The target is a membrane-anchored ubiquitin-fold protein from Arabidopsis.

Target sequence: MPEEDLVELKFRLYDGSDVGPFQYSPTATVSMLKERIVSEWPKDKKIVPKSASDIKLINAGKILENGKTVAQCKAPFDDLPKSVITMHVVVQPSPTKARPEKKIEKEEAPQRSFCSCTIM

Starting nanobody, numbered sequentially along the chain: QVQLVESGGGLVQAGGSLRLACIASGRTSSIIATAWFRQAPGKEREFVAAIRSRGGSTYYGESVKGRFTISRDNAKNTVYLQMNRLKPEDTAVYFCAAKASVYDSDGYLIDKIFWGQGTQVTVSS

The predicted pose of the binder on its target:
Amino acid sequence: MPEEDLVELKFRLYDGSDVGPFQYSPTATVSMLKERIVSEWPKDKKIVPKSASDIKLINAGKILENGKTVAQCKAPFDDLPKSVITMHVVVQPSPTKARPEKKIEKEEAPQRSFCSCTIM
Amino acid sequence: QVQLVESGGGLVQAGGSLRLACIASGRTSSIIATAWFRQAPGKEREFVAAIRSRGGSTYYGESVKGRFTISRDNAKNTVYLQMNRLKPEDTAVYFCAAKASVYDSDGYLIDKIFWGQGTQVTVSS
């Protein structure tokens, strides 16, 4: 694929940090992205996926299906010049469900999930 | 949450001008970029113009470059699309969209796209 056909992707992890950006063919599949993310997972994270099946990718609020290509997963704004597509990575089970005992006693259960909505 | 309301559409003769407004409400400080798209009947949605919140960089589709201008009034939380030298080919429903950082139900900060209802622009020859 010529260089101008590649798509630049960045993966945002649960702690707000990013992996990438990396360039991918628009024909690369979501399953291929998940395999790459697992292999490139930063070693210093407390939550580590065991395999590609342990993660979800989300773009623009939509969960991406394994059989879809990068091109099929593009959302509005993703075609702007020099765009870097940021995909959200969720590890399953969600790391926000872990509650170390050392958390402060004022913290409400389940505090990380204060019903923050992913809807508009 | 971000809500967008468009206004300013209507019927205009070719060569004329219209100004569309996209008024944002809710968590407007979380908006990363605002854009206009348009869709004519039987056609795919087409990018028209975008403006980034940080830095104010603007981008235009080739079919409108030089004729349309996107701008922002932060005090009013409003993004405008000034459309000059309108052609019948500009006839479409125009949609405002915003990309914003919001928290999902699990507390993760994610980027999400919010849409307005659309406003009809009709250019007669």
């Amino acid at each position: 694929m010529p260089e101008e056909d590649l798509v630049e992707l960045k993966f945002r992890l649960y702690d707000g940090s990013d992996v990438g950006p990396f360039q991918y063919s628009p024909t690369a599949t979501v399953s291929m992205l998940k395999e790459r993310i697992v292999s490139e997972w930063p070693k210093d994270k407390k939550i580590v996926p065991k395999s590609a099946s342990d993660i979800k990718l989300i773009n623009a609020g939509k969960i991406l299906e394994n059989g879809k290509t990068v091109a099929q997963c593009k959302a509005p704004f993703d075609d702007l010049p020099k765009s870097v597509i940021t995909m959200h990575v969720v590890v399953q089970p969600s790391p926000t469900k872990a509650r170390p005992e050392k958390k402060i006693e004022k913290e409400e259960a389940p505090q990380r999930s204060f019903c923050s909505c992913t809807i508009m | 949450q971000v809500q967008l309301v468009e206004s300013g559409g209507g019927l205009v003769q070719a060569g004329g001008s219209l100004r569309l407004a996209c008024i944002a409400s809710g968590r407007t400080s979380s908006i990363i970029a605002t854009a206009w798209f348009r869709q004519a009947p039987g056609k795919e949605r087409e990018f028209v113009a975008a403006i980034r919140s940080r830095g104010g960089s603007t981008y235009y589709g080739e079919s409108v470059k030089g004729r349309f201008t996107i701008s922002r009034d932060n005090a009013k939380n409003t993004v405008y699309l000034q459309m000059n030298r309108l052609k019948p080919e500009d006839t479409a429903v125009y949609f405002c969209a915003a990309k914003a950082s919001v928290y999902d139900s699990d507390g993760y900060l994610i980027d999400k796209i919010f849409w307005g209802q659309g406003t009809q622009v009709t250019v007669s020859s």

All structures and binding outcomes here were computed, and none was measured.

The first variant carried I113→Q in the binder's CDR3, where the isoleucine had packed against A60, P76 and F77 of the target. By the model, it was less likely to bind than the starting design, and it was dropped. No reliable pose emerged, so the glutamine's contacts were unknown. A polar amide was probably a poor partner for three nonpolar side chains.

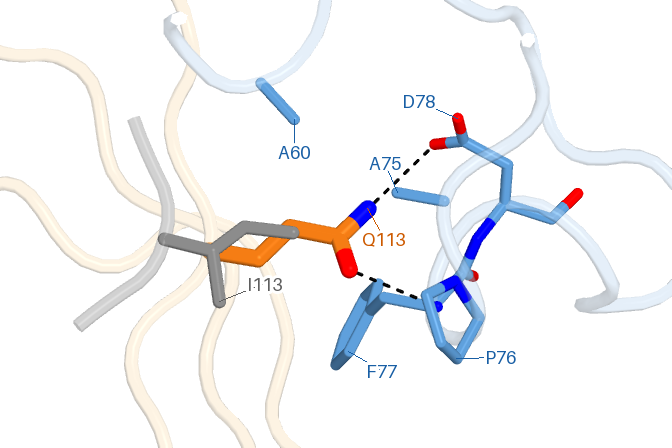
Binder mutation I113→Q near target A60, P76 and F77, with the old side chain in gray, the new one in orange and target residues in blue. Dashes in these pictures mark polar contacts in a single prediction; some don't hold up in repeat predictions, and the text doesn't count them.

Y59→Q, in CDR2, replaced a tyrosine that lay against target L80 and P81. The modelled interaction got weaker, and the starting design was retained. This variant also had no dependable placement on the target. A flat aromatic ring can cover leucine and proline together, and the narrower, more polar glutamine presumably could not.

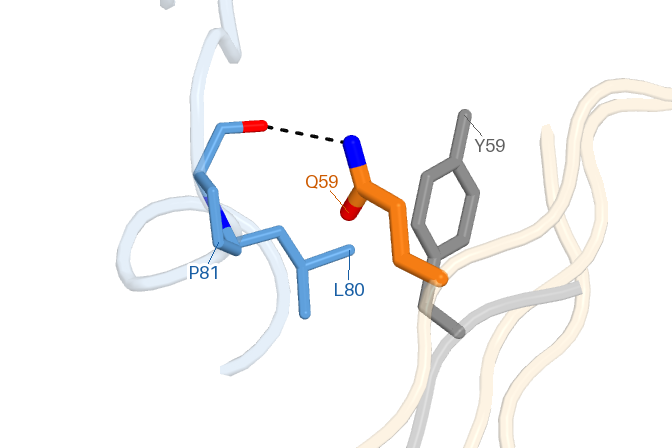
Binder mutation Y59→Q beside target L80 and P81.

In CDR3, Y108→D changed a tyrosine that touched target Y14, V90 and P95. The variant was expected to be a weaker binder and was set aside. The model could not place it with confidence. Aspartate offers little nonpolar surface and is costly to take out of water, which may have made it unsuitable among these largely hydrophobic neighbors.

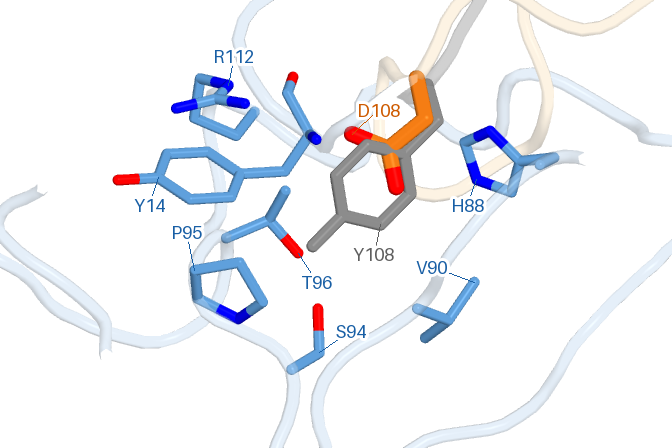
Binder mutation Y108→D, overlaid on the earlier design's pose near target Y14, V90 and P95.

A97→G removed the methyl group with which this CDR3 residue met target F77. Predicted binding was about the same, so the starting design remained the best so far. The glycine only grazed F77, and the binder shifted. Binder F37 reached F77, and binder R52 formed hydrogen bonds to target S83 and the backbone of P81. Meanwhile, binder Y108 lost target V90 and binder I113 lost target A60. These gains and losses may have roughly cancelled.

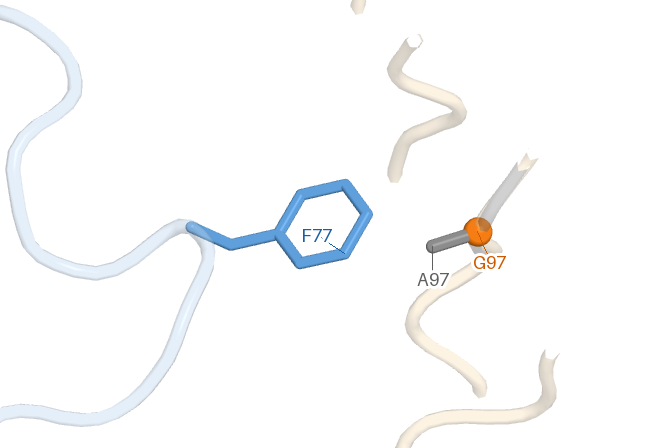
Binder mutation A97→G beside target F77, with the old binder overlaid on the new pose.

S30→G altered a CDR1 serine that had no consistent contact with the target. The model made this variant more likely to bind, and it became the best design so far. The glycine made no lasting contact either, but the pose moved: binder R52 gained hydrogen bonds to target S83 and the P81 backbone, while binder Y108 left target V90. Glycine permits backbone angles that serine disfavors, so the effect may have come indirectly through the loop. The same R52 bonds had appeared with A97→G without a net gain, so the contacts did not fully explain the result.

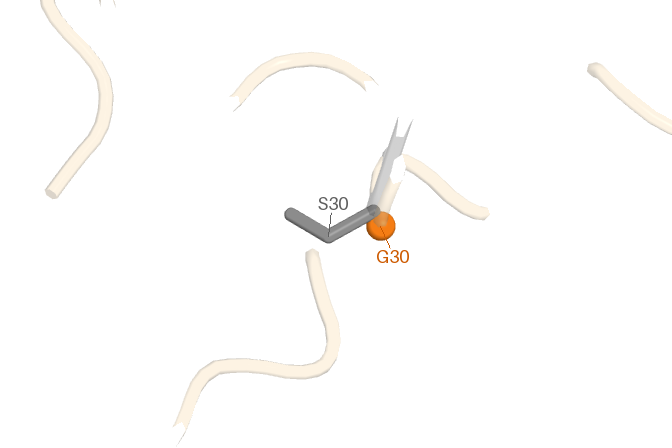
Binder mutation S30→G, with the old binder overlaid on the new pose and no target residue close enough to draw.

With G30 in place, I113→K was tested at the CDR3 isoleucine, which now rested on target P76 and F77. The modelled interaction got much weaker, and the isoleucine was kept. No trustworthy pose was found. Together with the glutamine result, this suggested that the site needed a hydrophobic side chain and tolerated a charge especially badly.

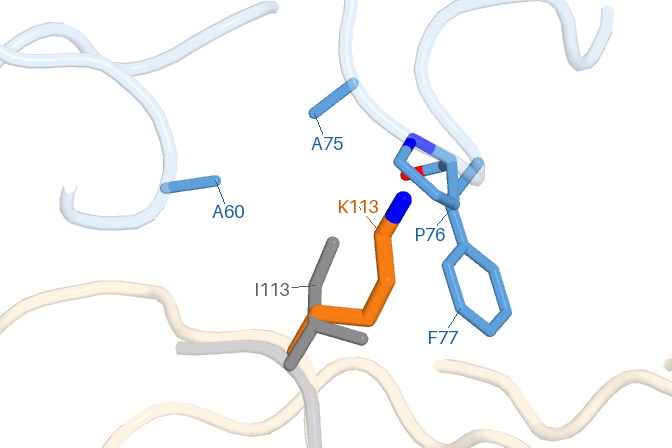
Binder mutation I113→K, overlaid on the earlier design's pose near target P76 and F77.

Y108→L returned to the CDR3 tyrosine, whose remaining partner in the best design so far was target Y14. This variant was expected to be a stronger binder, and the mutation was carried forward alongside G30. The binder settled into a different position, with the leucine against R12 and H88 on the target's strands. Leucine can lie along the hydrocarbon part of an arginine and against a histidine ring. Given the aspartate result, the position seemed to need nonpolar surface, though not necessarily an aromatic ring.

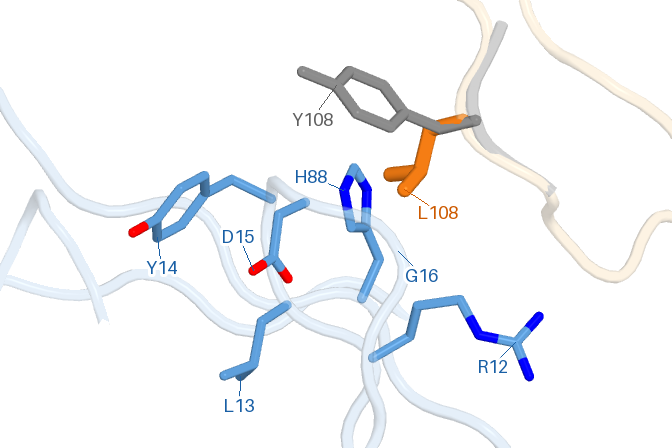
Binder mutation Y108→L among target R12, Y14 and H88.

S105→D put a negative charge on a CDR3 position that had no regular partner on the target. The modelled interaction was essentially unchanged, and the mutation was not adopted. The aspartate found no partner either, and probably stayed in solvent where its charge mattered little.

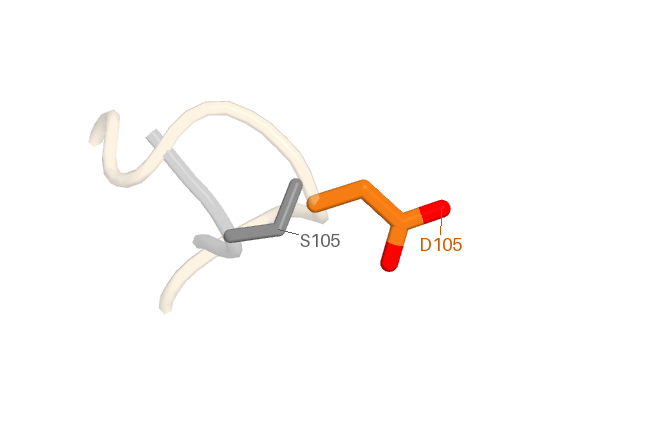
Binder mutation S105→D, with no target residue near enough to be shown.

In CDR2, R52→F replaced the arginine that hydrogen-bonded to target S83 and the backbone of P81. The resulting design was less likely to bind, by the model, so the arginine stayed. The phenylalanine packed against target L80, and binder I110 picked up target H88, but both hydrogen bonds were gone. Phenylalanine has no side-chain donor, and the added packing apparently did not make up for the lost polar contacts with this loop.

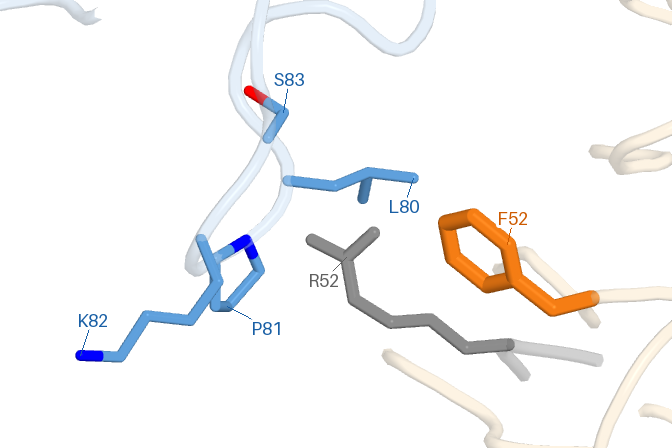
Binder mutation R52→F next to target L80, P81 and S83.

K99→Y changed a CDR3 lysine that did two things in the best design so far: it packed against target F77 and formed a salt bridge with target D78. The variant was expected to be a far weaker binder and was discarded. Its placement was too uncertain to read contacts from. Tyrosine could not supply the positive charge, and its bulky ring may also have crowded the space beside F77.

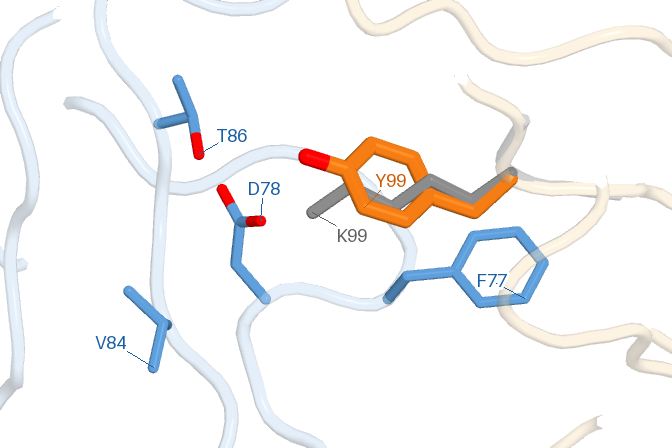
Binder mutation K99→Y, overlaid on the earlier design's pose near target F77 and D78.

K99→H put a different ring in place of the same lysine, with its contacts to target F77 and D78. The modelled interaction got weaker, though less severely than with tyrosine, and the lysine was retained. Histidine still touched F77 but made no salt bridge. As the pose shifted, binder L108 traded target R12 for Y14, and binder I110 gained target H88. Histidine is shorter than lysine and mostly uncharged at neutral pH, so both substitutions pointed to the value of a flexible, positive side chain that could reach D78.

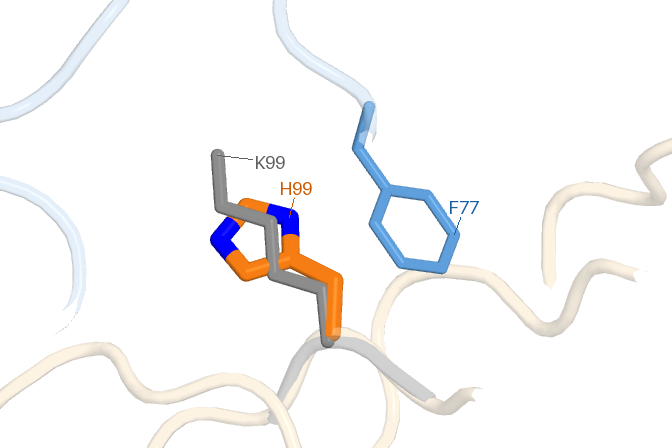
Binder mutation K99→H beside target F77, with the old binder overlaid on the new pose.

K112→L mutated another CDR3 lysine, this one without any persistent target contact. By the model, the variant was more likely to bind, and it became the best design so far, now carrying G30, L108 and L112. The leucine only brushed target A60 and G61, while the pose adjusted and binder I110 packed against target H88. Removing a charge from the edge of a nonpolar patch may have helped CDR3 settle. The I110 contact was unlikely to be the whole explanation, since it had also appeared with R52→F and K99→H.

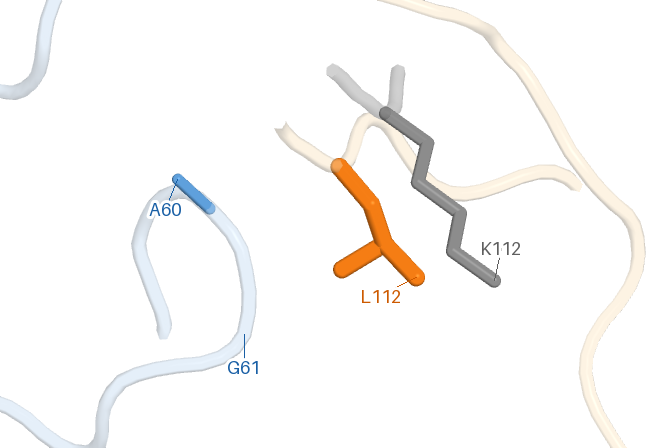
Binder mutation K112→L near target A60 and G61.

D104→T removed a negative charge from a CDR3 position that did not steadily engage the target. The variant was about as likely to bind as before, by the model, and was not taken forward. Although the pose moved, the threonine also stayed out of regular contact. Like its neighbor at 105, this position seemed to contribute little directly.

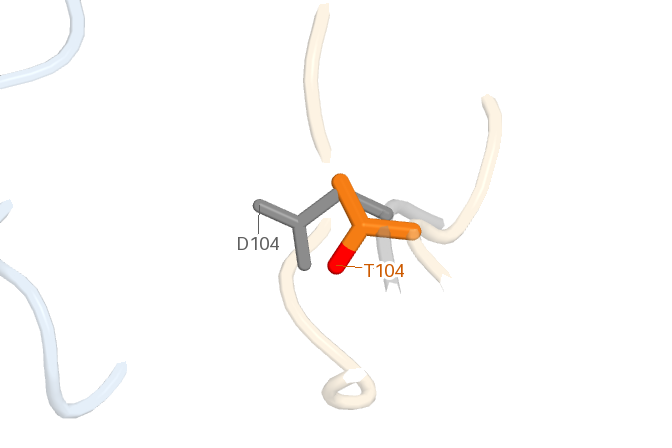
Binder mutation D104→T, with the old binder overlaid on the new pose and no target residue within drawing range.

Y59→L revisited the CDR2 tyrosine that covered target L80 and P81. The modelled interaction became much weaker, and the tyrosine was kept. The leucine still met L80 but no longer reached P81, and binder F47 in the framework lost its own contact with L80. Hydrophobicity alone therefore seemed insufficient. With both glutamine and leucine faring worse, the likely requirement was a broad ring that spanned the two target residues and perhaps supported the packing around them.

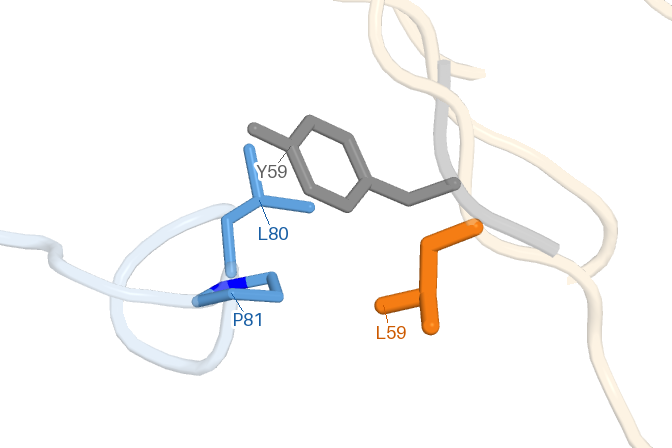
Binder mutation Y59→L beside target L80 and P81.

I32→L swapped one aliphatic side chain for its isomer at a CDR1 position with no stable target contact. Predicted binding stayed about level, and the isoleucine was left in place. The leucine did not engage the target either, consistent with a conservative change outside the contact surface.

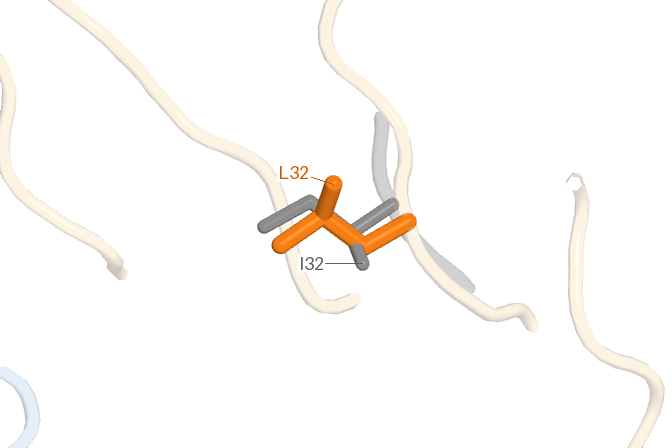
Binder mutation I32→L, with no target residue close enough to appear.

The best design overall carried S30→G/Y108→L/K112→L. It was expected to be a much stronger binder than the starting nanobody, although the model was only moderately confident of its interface.

Final sequence: QVQLVESGGGLVQAGGSLRLACIASGRTSGIIATAWFRQAPGKEREFVAAIRSRGGSTYYGESVKGRFTISRDNAKNTVYLQMNRLKPEDTAVYFCAAKASVYDSDGLLIDLIFWGQGTQVTVSS

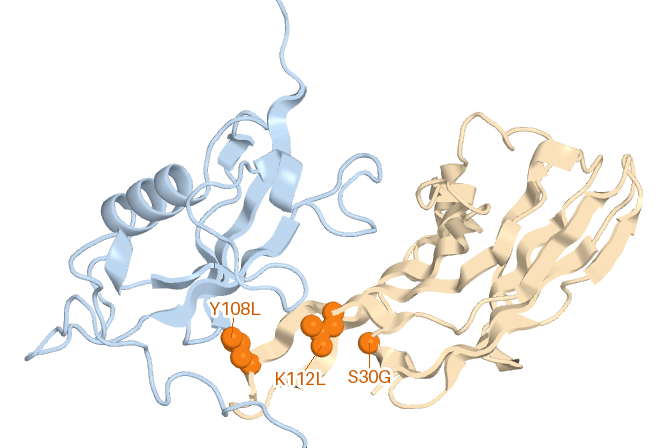
The whole final complex, with the target in pale blue, the binder in pale orange and the side chains that differ from the start as orange spheres.

The predictions favored a binder that wrapped the target's loop from P76 to P81 in mostly nonpolar side chains. In the final model, binder A33, A35, A97, K99 and I113 surrounded target F77. Binder F37, I113 and W115 met target P76, with I113 also reaching A60, and binder F47, A50 and Y59 covered target L80. Of the residues tested, the model preferred hydrophobic isoleucine at binder position 113 and aromatic tyrosine at 59, where the ring also spanned target P81. Two positive binder residues added polar contacts: K99 paired with target D78, and R52 hydrogen-bonded to the target's P81 backbone.

On the target's strands, the predictions favored aliphatic CDR3 residues, with binder L108 against R12 and binder I110 against H88, supported by a backbone hydrogen bond from binder L109 to target R12. They also favored leucine at binder position 112 and glycine at 30, probably for indirect reasons, while the changes tried at 32, 97, 104 and 105 made little difference. The binder changes to avoid, by the model, were polar or charged residues at 113, aspartate at 108, loss of the ring at 59, and rings in place of R52 or K99.